# Antibody variants against a YgaP-like domain protein

The target is the inner membrane protein YgaP-like transmembrane domain-containing protein from Bacillota.

Target sequence: MADLPATNKRVKKHTKEEINLEVKEQIQQNVDYYKNKSPEEISGRLEELDQEWDTERVLEANAASLVIAGSILGATVSRKWNILPGIVGGFLLQHALQGWCPPLSVIRRAGVRTEAEIQEEKNALKELRGDFH

Starting antibody Fv, with heavy (HC) and light (LC) chains each numbered sequentially: VH: EVQLVESGGGLVQPGGSLRLSCAASGFDSDLTLAHWVRQAPGKGLEWVASIFVDSSYSSYADSVKGRFTISADTSKNTAYLQMNSLRAEDTAVYYCARTEYKKRGGRIRFNRGLDYWGQGTLVTVSS VL: DIQMTQSPSSLSASVGDRVTITCRASQSIANHLAWYQQKPGKAPKLLIYSGSNLQSGVPSRFSGSRSGTDFTLTISSLQPEDFATYYCQQSFNRRWTFGQGTKVEIK

The two are predicted to dock like this:
């Protein structure tokens, strides 16, 4: 009885920590690659980072797409498809209130970085370029 | 048909220097990480140094930092290991190895190990 | 830094035996672990990358698995050409640490 909640929480917590550590190492490897690159090449990478979709943008784009698809199917195929926009809306509300929802785990496993993680790489590259002197 | 060929090994006295070379052929691009891995007689494998071939950023094991310098010459498809202040414990077979990586929109991704190896070159540090 | 502890250091087995070699990382390395085979006088050969992915040209009797920080190389039916020394190696960070090796010998 007492083992189930602790075991589930530890597995979930361990998996999240693992992903965060992986992203941290990836950021450092990318920054190291650019340490000997020209300021022009670093600026090009910074432009790519400006366009990178964070977890929030990916979540929002996918949610909106599913709401549109579910609403069309609800109007054209079966009214039961309107359950899909309702479920998606529930996940978005949970995310807005708590900063997390179950689909976010899938997005993180796909390699999508948070805004903070993208900014961490950007700041390190700006330091290499000399922006903070 | 990737080939890696080490050269430059030999006998040297403690405090001496040697330069190892690893000529590469058959790679489609310069997007590789070049490695040196050594194996003392009867012992296991020890990573020594790595370099991004196209950016020249390098990293070293603590046991060789400050004494060894890894470099690469993309025009010759060759990686080098300059070994200075050699010690008896540096006696080993030195392998070069390569890891291919992809650069997608500037981001570097590694998902493989040391998939290409040379034959090794023996370095003996002895009085 | 990340320590890779390999066990056993040696084992004796017969052709046809199931052989299991374990490698433990001192911290989480996710699935960034590779397995190598080395025969005497030869360079190492990559067998498994990313914990469980079989390298091209490696027989299917080799497999890799992971449980937390413990990684396992399994040879399902040992063949005469499999008598060699096996190494694990982490690629999680920029310090490519090897295990100490496991020698597989004929019984």
């Amino acid at each position: 009885m007492a083992d189930l909640p602790a075991t589930n929480k530890r597995v979930k917590k361990h998996t999240k920590e693992e992903i965060n550590l992986e992203v941290k190492e990836q950021i450092q490897q990318n920054v190291d690659y650019y340490k000997n690159k020209s300021p022009e090449e670093i600026s090009g990478r910074l432009e790519e980072l400006d366009q990178e979709w964070d977890t929030e943008r990916v979540l929002e784009a996918n949610a909106a797409s599913l709401v549109i698809a579910g609403s069309i199917l609800g109007a054209t195929v079966s009214r039961k498809w309107n359950i899909l926009p309702g479920i998606v809306g529930g996940f978005l509300l949970q995310h807005a209130l708590q900063g997390w929802c179950p689909p976010l785990s899938v997005i993180r496993r796909a390699g999508v970085r948070t805004e903070a993680e993208i900014q961490e790489e950007k700041n390190a590259l700006k330091e290499l370029r000399g922006d903070f002197h | 048909e990737v080939q890696l060929v080490e050269s430059g090994g030999g006998l040297v006295q403690p405090g001496g220097s040697l330069r190892l070379s690893c000529a590469a052929s058959g790679f489609d691009s310069d997007l590789t990480l070049a490695h040196w891995v050594r194996q003392a007689p009867g012992k296991g494998l020890e990573w020594v140094a790595s370099i991004f071939v196209d950016s020249s950023y390098s990293s070293y094991a603590d046991s060789v930092k400050g004494r060894f310098t890894i470099s690469a010459d993309t025009s010759k498809n060759t990686a080098y290991l300059q070994m200075n202040s050699l010690r008896a414990e540096d006696t080993a077979v030195y392998y070069c190895a390569r890891t291919e990586y992809k650069k997608r929109g500037g981001r570097i991704r590694f998902n493989r190990g040391l998939d290409y190896w040379g034959q090794g070159t023996l370095v003996t540090v002895s009085s | 830094d990340i320590q890779m502890t390999q066990s056993p250091s040696s084992l004796s087995a017969s052709v046809g035996d199931r052989v299991t070699i374990t490698c433990r990382a001192s911290q989480s390395i996710a699935n960034h672990l590779a397995w190598y085979q080395q025969k005497p006088g030869k360079a190492p050969k990559l067998l498994i990358y990313s914990g469980s992915n079989l390298q091209s040209g490696v027989p299917s009797r080799f497999s890799g698995s992971r449980s937390g920080t413990d990684f396992t190389l399994t040879i399902s039916s040992l063949q005469p050409e499999d008598f060699a020394t096996y190494y694990c190696q982490q690629s999680f960070n920029r310090r490519w640490t090897f295990g100490q090796g496991t020698k597989v010998e004929i019984k």

All structures here are modeled, and every statement about binding is a prediction drawn from scoring those models, not a measurement.

## HC G106→N, LC A30→V and LC R94→F

This mutant is predicted to bind better than the starting design and becomes the parent. HC G106 makes backbone hydrogen bonds to target Y34 and E48; the asparagine bonds through its backbone to target R45 instead and rests against E48 and E52. Neighboring HC R107 no longer lies near the like charges of target R45 and R113.

LC V30 keeps the alanine's contact with target E18, while LC F94 gives up the arginine's salt bridge to target D32 and only grazes the surface. Added packing and reduced repulsion may outweigh that loss, but no single change can be credited.

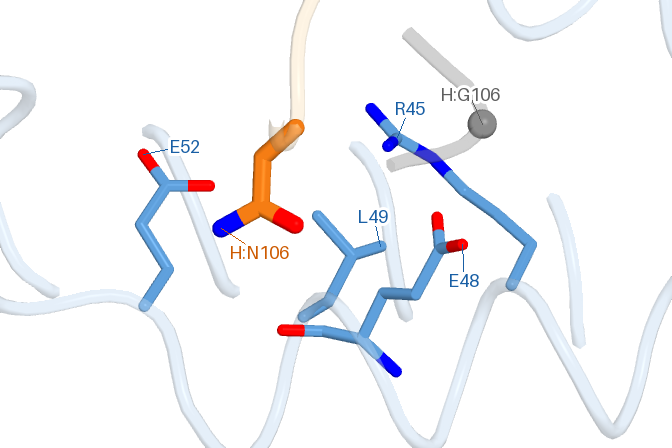
HC G106→N near target R45, E48 and E52, with the old binder laid onto the new pose, the old side chain gray, the new one orange and target residues blue. Only one of the repeated predictions is pictured each time, with dashes for its possible hydrogen bonds; the description keeps to bonds found in a majority of the models.

## LC F92→L

LC F92→L gives a poorer predicted binder, and the parent stays. The phenylalanine lies against target L21 and E25 and makes a backbone hydrogen bond to Q29, whereas leucine keeps only E25. New contacts elsewhere, including LC V30 with target L21, apparently do not compensate in this parent.

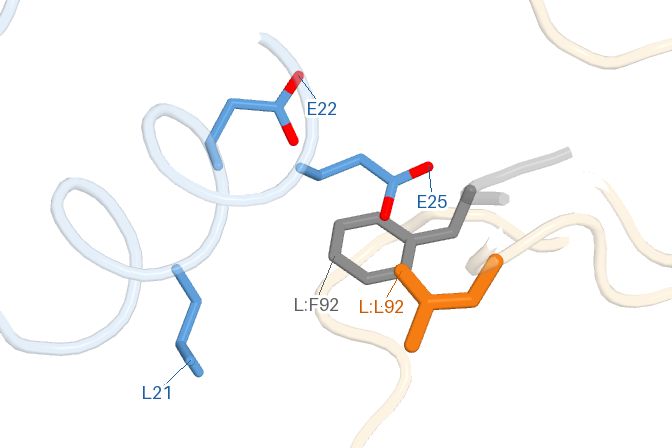
LC F92→L beside target L21, E22 and E25.

## HC S56→N, Y57→R and R107→S

Together these changes are far inferior by the score and are dropped. In the parent, the backbone of HC S56 bonds to target N36, HC Y57 lies against target D32 and K35, and HC R107 bonds to the backbone of target G111. The mutant cannot be placed reliably, so its contacts are unknown. An arginine beside target K35 could be repelled, but that is conjecture.

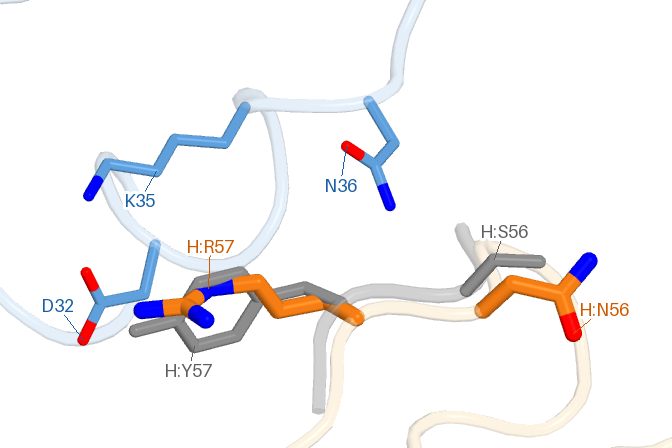
HC Y57→R and S56→N with target D32, K35 and N36.

## HC S55→Q and S56→R

This pair is predicted to bind far worse, leaving the parent in place. HC S55 hydrogen-bonds to the backbone of target Y33 and fits against Y33 and K37, while HC S56 holds target N36. No dependable binding arrangement emerges for the mutant. The longer side chains may not fit where this loop, CDR-H2, approaches the target so closely.

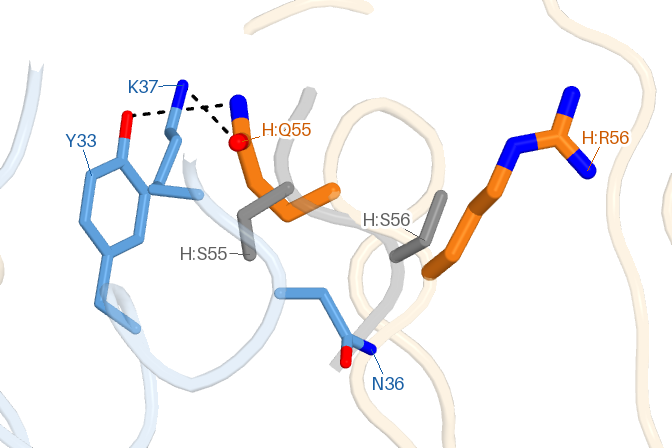
HC S55→Q and S56→R with target Y33, N36 and K37.

## LC F92→Y

LC F92→Y is predicted to be very harmful and is not kept. Like leucine, tyrosine retains target E25 but loses L21 and the backbone bond to Q29. HC N106 also loses its packing against target E48. The added hydroxyl may be hard to accommodate here, although the contacts do not explain why the penalty exceeds leucine's.

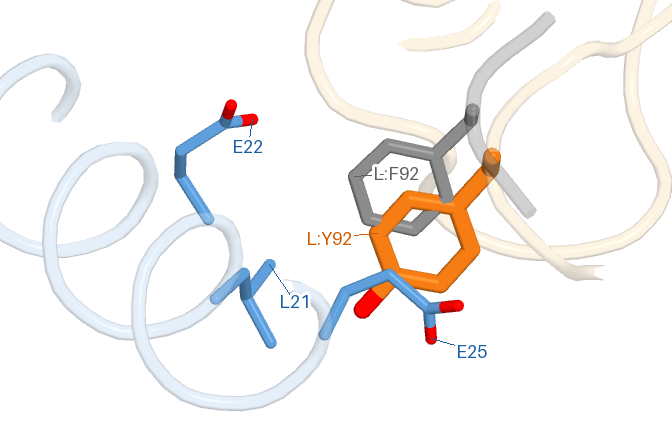
LC F92→Y beside target L21, E22 and E25.

## HC F110→V and LC F92→L

The double mutant is superior by the score and becomes the parent. Where HC F110 leans on target Q29, the valine makes a backbone hydrogen bond to it. HC N106 exchanges its backbone bond to target R45 for bonds to Y34 and E48, and LC L92 again keeps only target E25.

Since LC F92→L alone is predicted to be harmful, the gain probably comes from the valine or from the combination. A smaller residue at HC 110 may let the CDR-H3 backbone settle against the target helix.

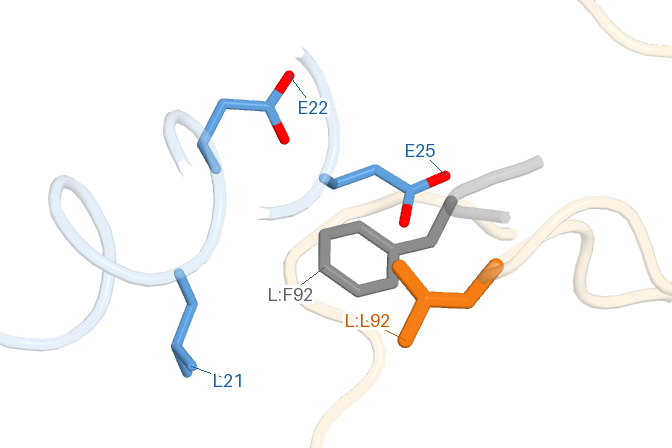
LC F92→L with target L21, E22 and E25.

## HC K103→V and I108→Y

These changes yield a far poorer predicted binder and are discarded. In the parent, HC K103 hydrogen-bonds to target Y33, and HC I108 nestles among target Q29, N30 and Y33 with a backbone bond to N30. The mutant's position on the target is uncertain. Valine cannot make the lysine's side-chain bond and tyrosine may crowd the helix, so either could contribute.

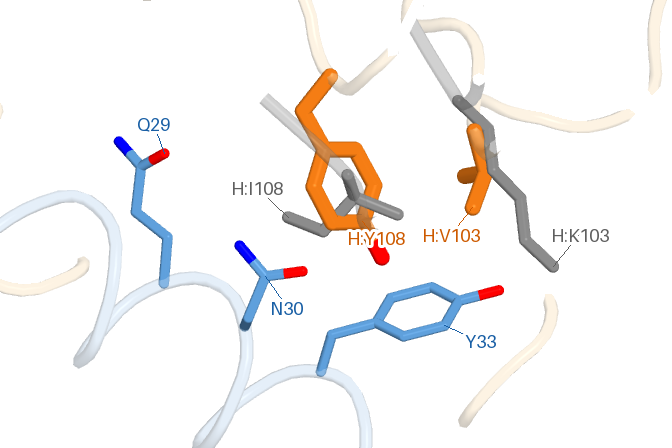
HC I108→Y and K103→V laid onto the parent's pose, with target Q29, N30 and Y33.

## HC S55→L and Y57→P

This mutant is predicted to bind much worse, so the parent stands. Leucine lacks the hydroxyl with which HC S55 bonds to target Y33. Proline removes the ring that covers target D32 and K35, and it restricts the loop's backbone. With no trustworthy model of the complex, these remain possible causes only.

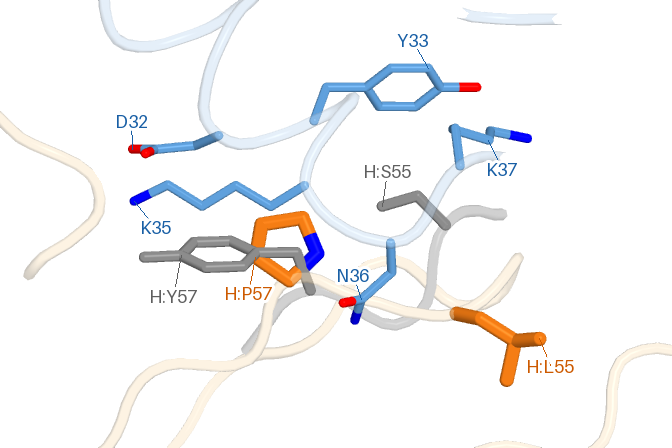
HC S55→L and Y57→P laid onto the parent's pose, with target D32, Y33, K35 and K37.

## HC S55→Y

On its own, HC S55→Y is far inferior by the score and is rejected. The serine sits against target Y33 and K37, and replacing it is enough to leave the antibody without a reliable placement. Together with the glutamine and leucine mutants, this suggests that the site needs a small side chain able to bond to the target backbone.

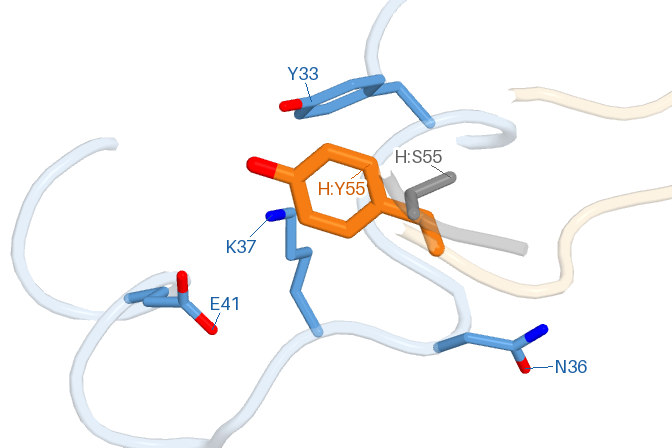
HC S55→Y laid onto the parent's pose, with target Y33, N36, K37 and E41.

## HC I108→F

HC I108→F is predicted to be strongly harmful, and isoleucine stays. The ring still touches target N30 and Y33 but loses Q29 and the backbone bond to N30. HC Y101 and K103 also lose their contacts with target Y33, and HC N106 its bond to target Y34. An aromatic ring here seems to unsettle the surrounding loop, which would also fit the earlier tyrosine mutant.

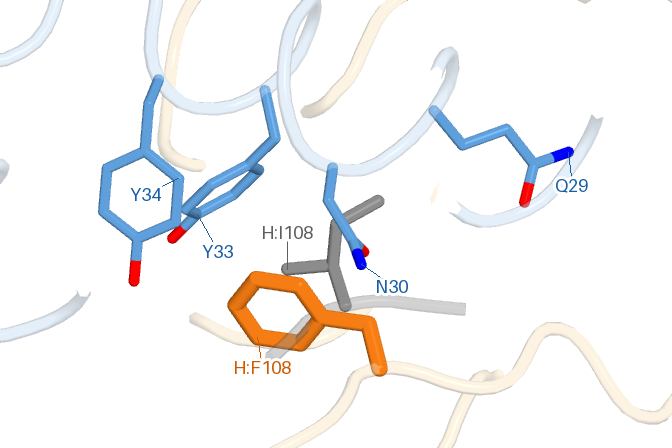
HC I108→F among target Q29, N30, Y33 and Y34.

## HC N106→V

With HC N106→V the antibody is predicted to bind worse, and the parent is retained. Asparagine makes backbone bonds to target Y34 and E48 and a side-chain bond to E48. Valine instead bonds through its backbone to target R45 and touches E52, while HC V110 loses its bond to target Q29. A polar amide probably suits this charged patch better than a branched hydrocarbon does.

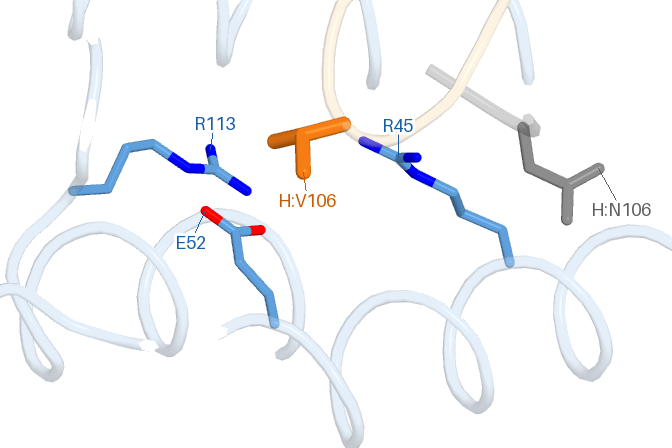
HC N106→V with target R45, E52 and R113, the old binder laid onto the new pose.

## HC Y101→P

HC Y101→P makes a much poorer predicted binder and is not carried forward. The tyrosine rests against target Y33, and no credible complex is obtained with proline. The cause could be lost aromatic packing, a distorted base of CDR-H3, or both.

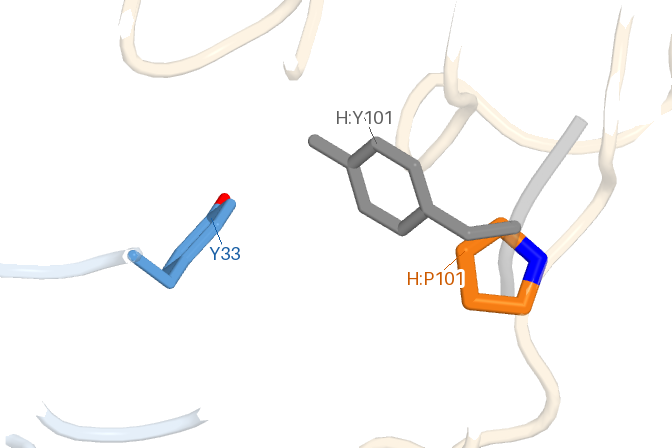
HC Y101→P beside target Y33.

## HC R107→F

HC R107→F is inferior by the score, so the parent remains. The arginine lies along target R45, whereas phenylalanine contacts target Q26. Farther away, HC D54 loses a salt bridge to target K37, and LC N93 a backbone bond to target E25. The ring may gain its contact at the expense of the wider fit.

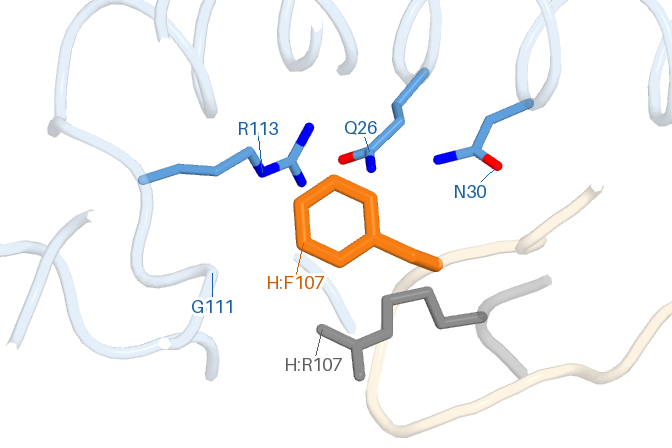
HC R107→F with target Q26, N30, G111 and R113, the old binder laid onto the new pose.

## HC R107→S

HC R107→S is predicted to be helpful, and this mutant becomes the parent. Serine gives up the arginine's packing against target R45 and only brushes N30, R45 and E48, but HC N106 gains a hydrogen bond to the backbone of target G44. Removing bulk and positive charge beside target R45 plausibly lets the loop seat better. The result also points to the CDR-H2 changes as the likelier problem in the earlier triple mutant containing this serine, although the parent differs.

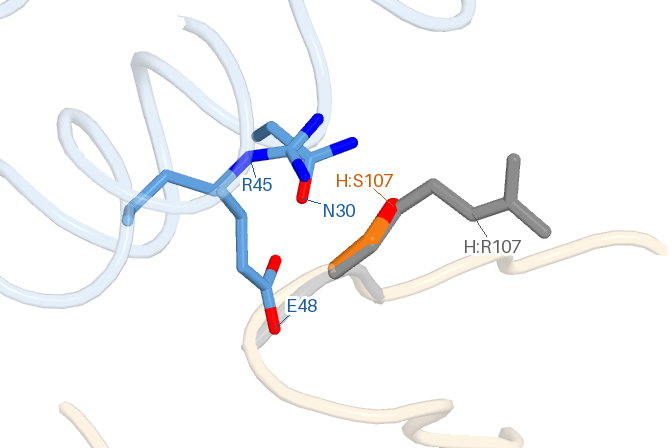
HC R107→S near target N30, R45 and E48.

## HC Y57→F, LC S28→A and LC L92→K

This set is predicted to be harmless but brings no clear gain, and the parent is kept. HC F57 covers target D32 and K35 as tyrosine does, suggesting that the hydroxyl is dispensable. LC residue 28 scarcely reaches target L21 in either form. LC K92 has less contact with target E25 than leucine does and forms no salt bridge despite its complementary charge.

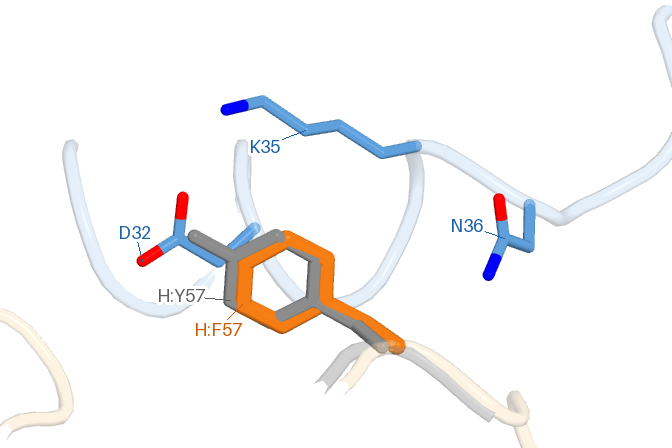
HC Y57→F with target D32, K35 and N36.

## HC Y101→K, N106→H and S107→Q

The triple mutant is predicted to bind far worse and is set aside. It replaces the ring against target Y33, the asparagine bonded to target Y34, G44 and E48, and the small serine near target R45. Its placement is too uncertain to show which change matters most.

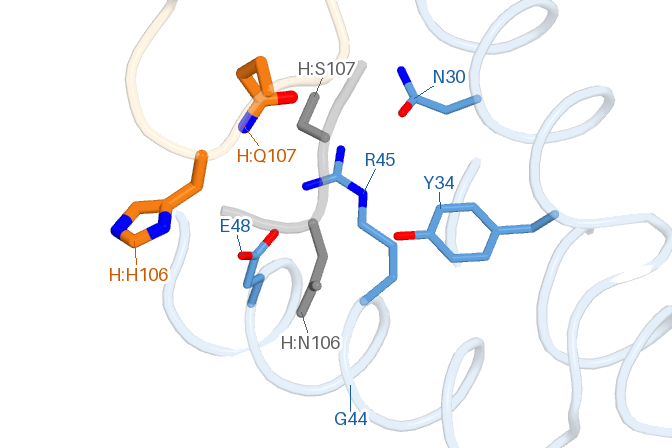
HC N106→H and S107→Q laid onto the parent's pose, with target N30, Y34, G44, R45 and E48.

## HC D54→Y, S55→T and R104→P

By the score, this combination is far inferior, and the parent is unchanged. HC D54 and S55 both hydrogen-bond to target Y33, whereas their replacements make backbone bonds to target D32. HC R104 hardly meets target E48, but the proline lies against target N30, Y33 and Y34. The antibody adopts a different pose, whose contacts apparently do not make up for the original network around target Y33.

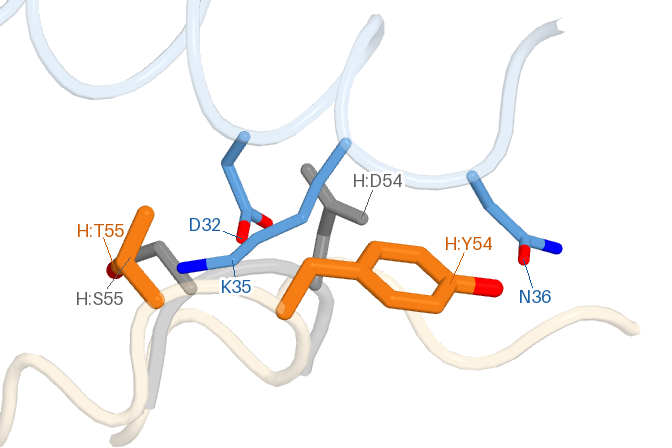
HC D54→Y and S55→T with target D32, K35 and N36, the old binder laid onto the new pose.

## The final design

The best design carries HC G106→N, R107→S and F110→V with LC A30→V, F92→L and R94→F. It is predicted to bind far better than the starting antibody, and confidence in its modeled interface is moderate.

Final sequence: VH: EVQLVESGGGLVQPGGSLRLSCAASGFDSDLTLAHWVRQAPGKGLEWVASIFVDSSYSSYADSVKGRFTISADTSKNTAYLQMNSLRAEDTAVYYCARTEYKKRGNSIRVNRGLDYWGQGTLVTVSS VL: DIQMTQSPSSLSASVGDRVTITCRASQSIVNHLAWYQQKPGKAPKLLIYSGSNLQSGVPSRFSGSRSGTDFTLTISSLQPEDFATYYCQQSLNFRWTFGQGTKVEIK

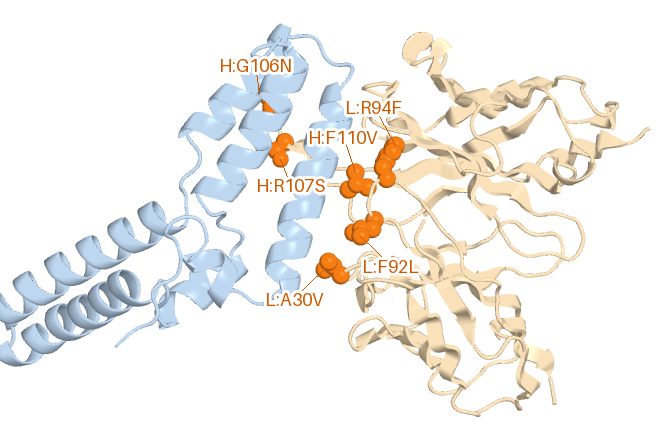
The whole final complex, with the target pale blue, the binder pale orange and side chains that differ from the start as orange spheres.

## What the target wants from a binder

The predictions favor a close fit around target Y33. Aromatic HC F52 and Y101 and aliphatic HC I108 pack against it, while short, polar HC D54 and S55 supply hydrogen bonds. Beside them, a ring at HC 57, either tyrosine or phenylalanine, covers target D32 and K35.

In CDR-H3, they favor compact residues that allow backbone hydrogen bonding: asparagine at HC 106 against target Y34, G44 and E48, serine at HC 107, and valine at HC 110 against target Q29, the last seen only together with LC L92. The light chain meets the acidic end of the helix, pairing LC R66 with target E18, LC H32 with target E22, and LC L92 and N93 with target E25, while LC V30 covers target L21.

The predictions disfavor bulk at HC 55, aromatic rings at HC 107 or 108, valine at HC 106, proline at HC 101 and tyrosine at LC 92. Where the heavy-chain loops already lie close to the target, they favor preserving that fit over adding a larger side chain.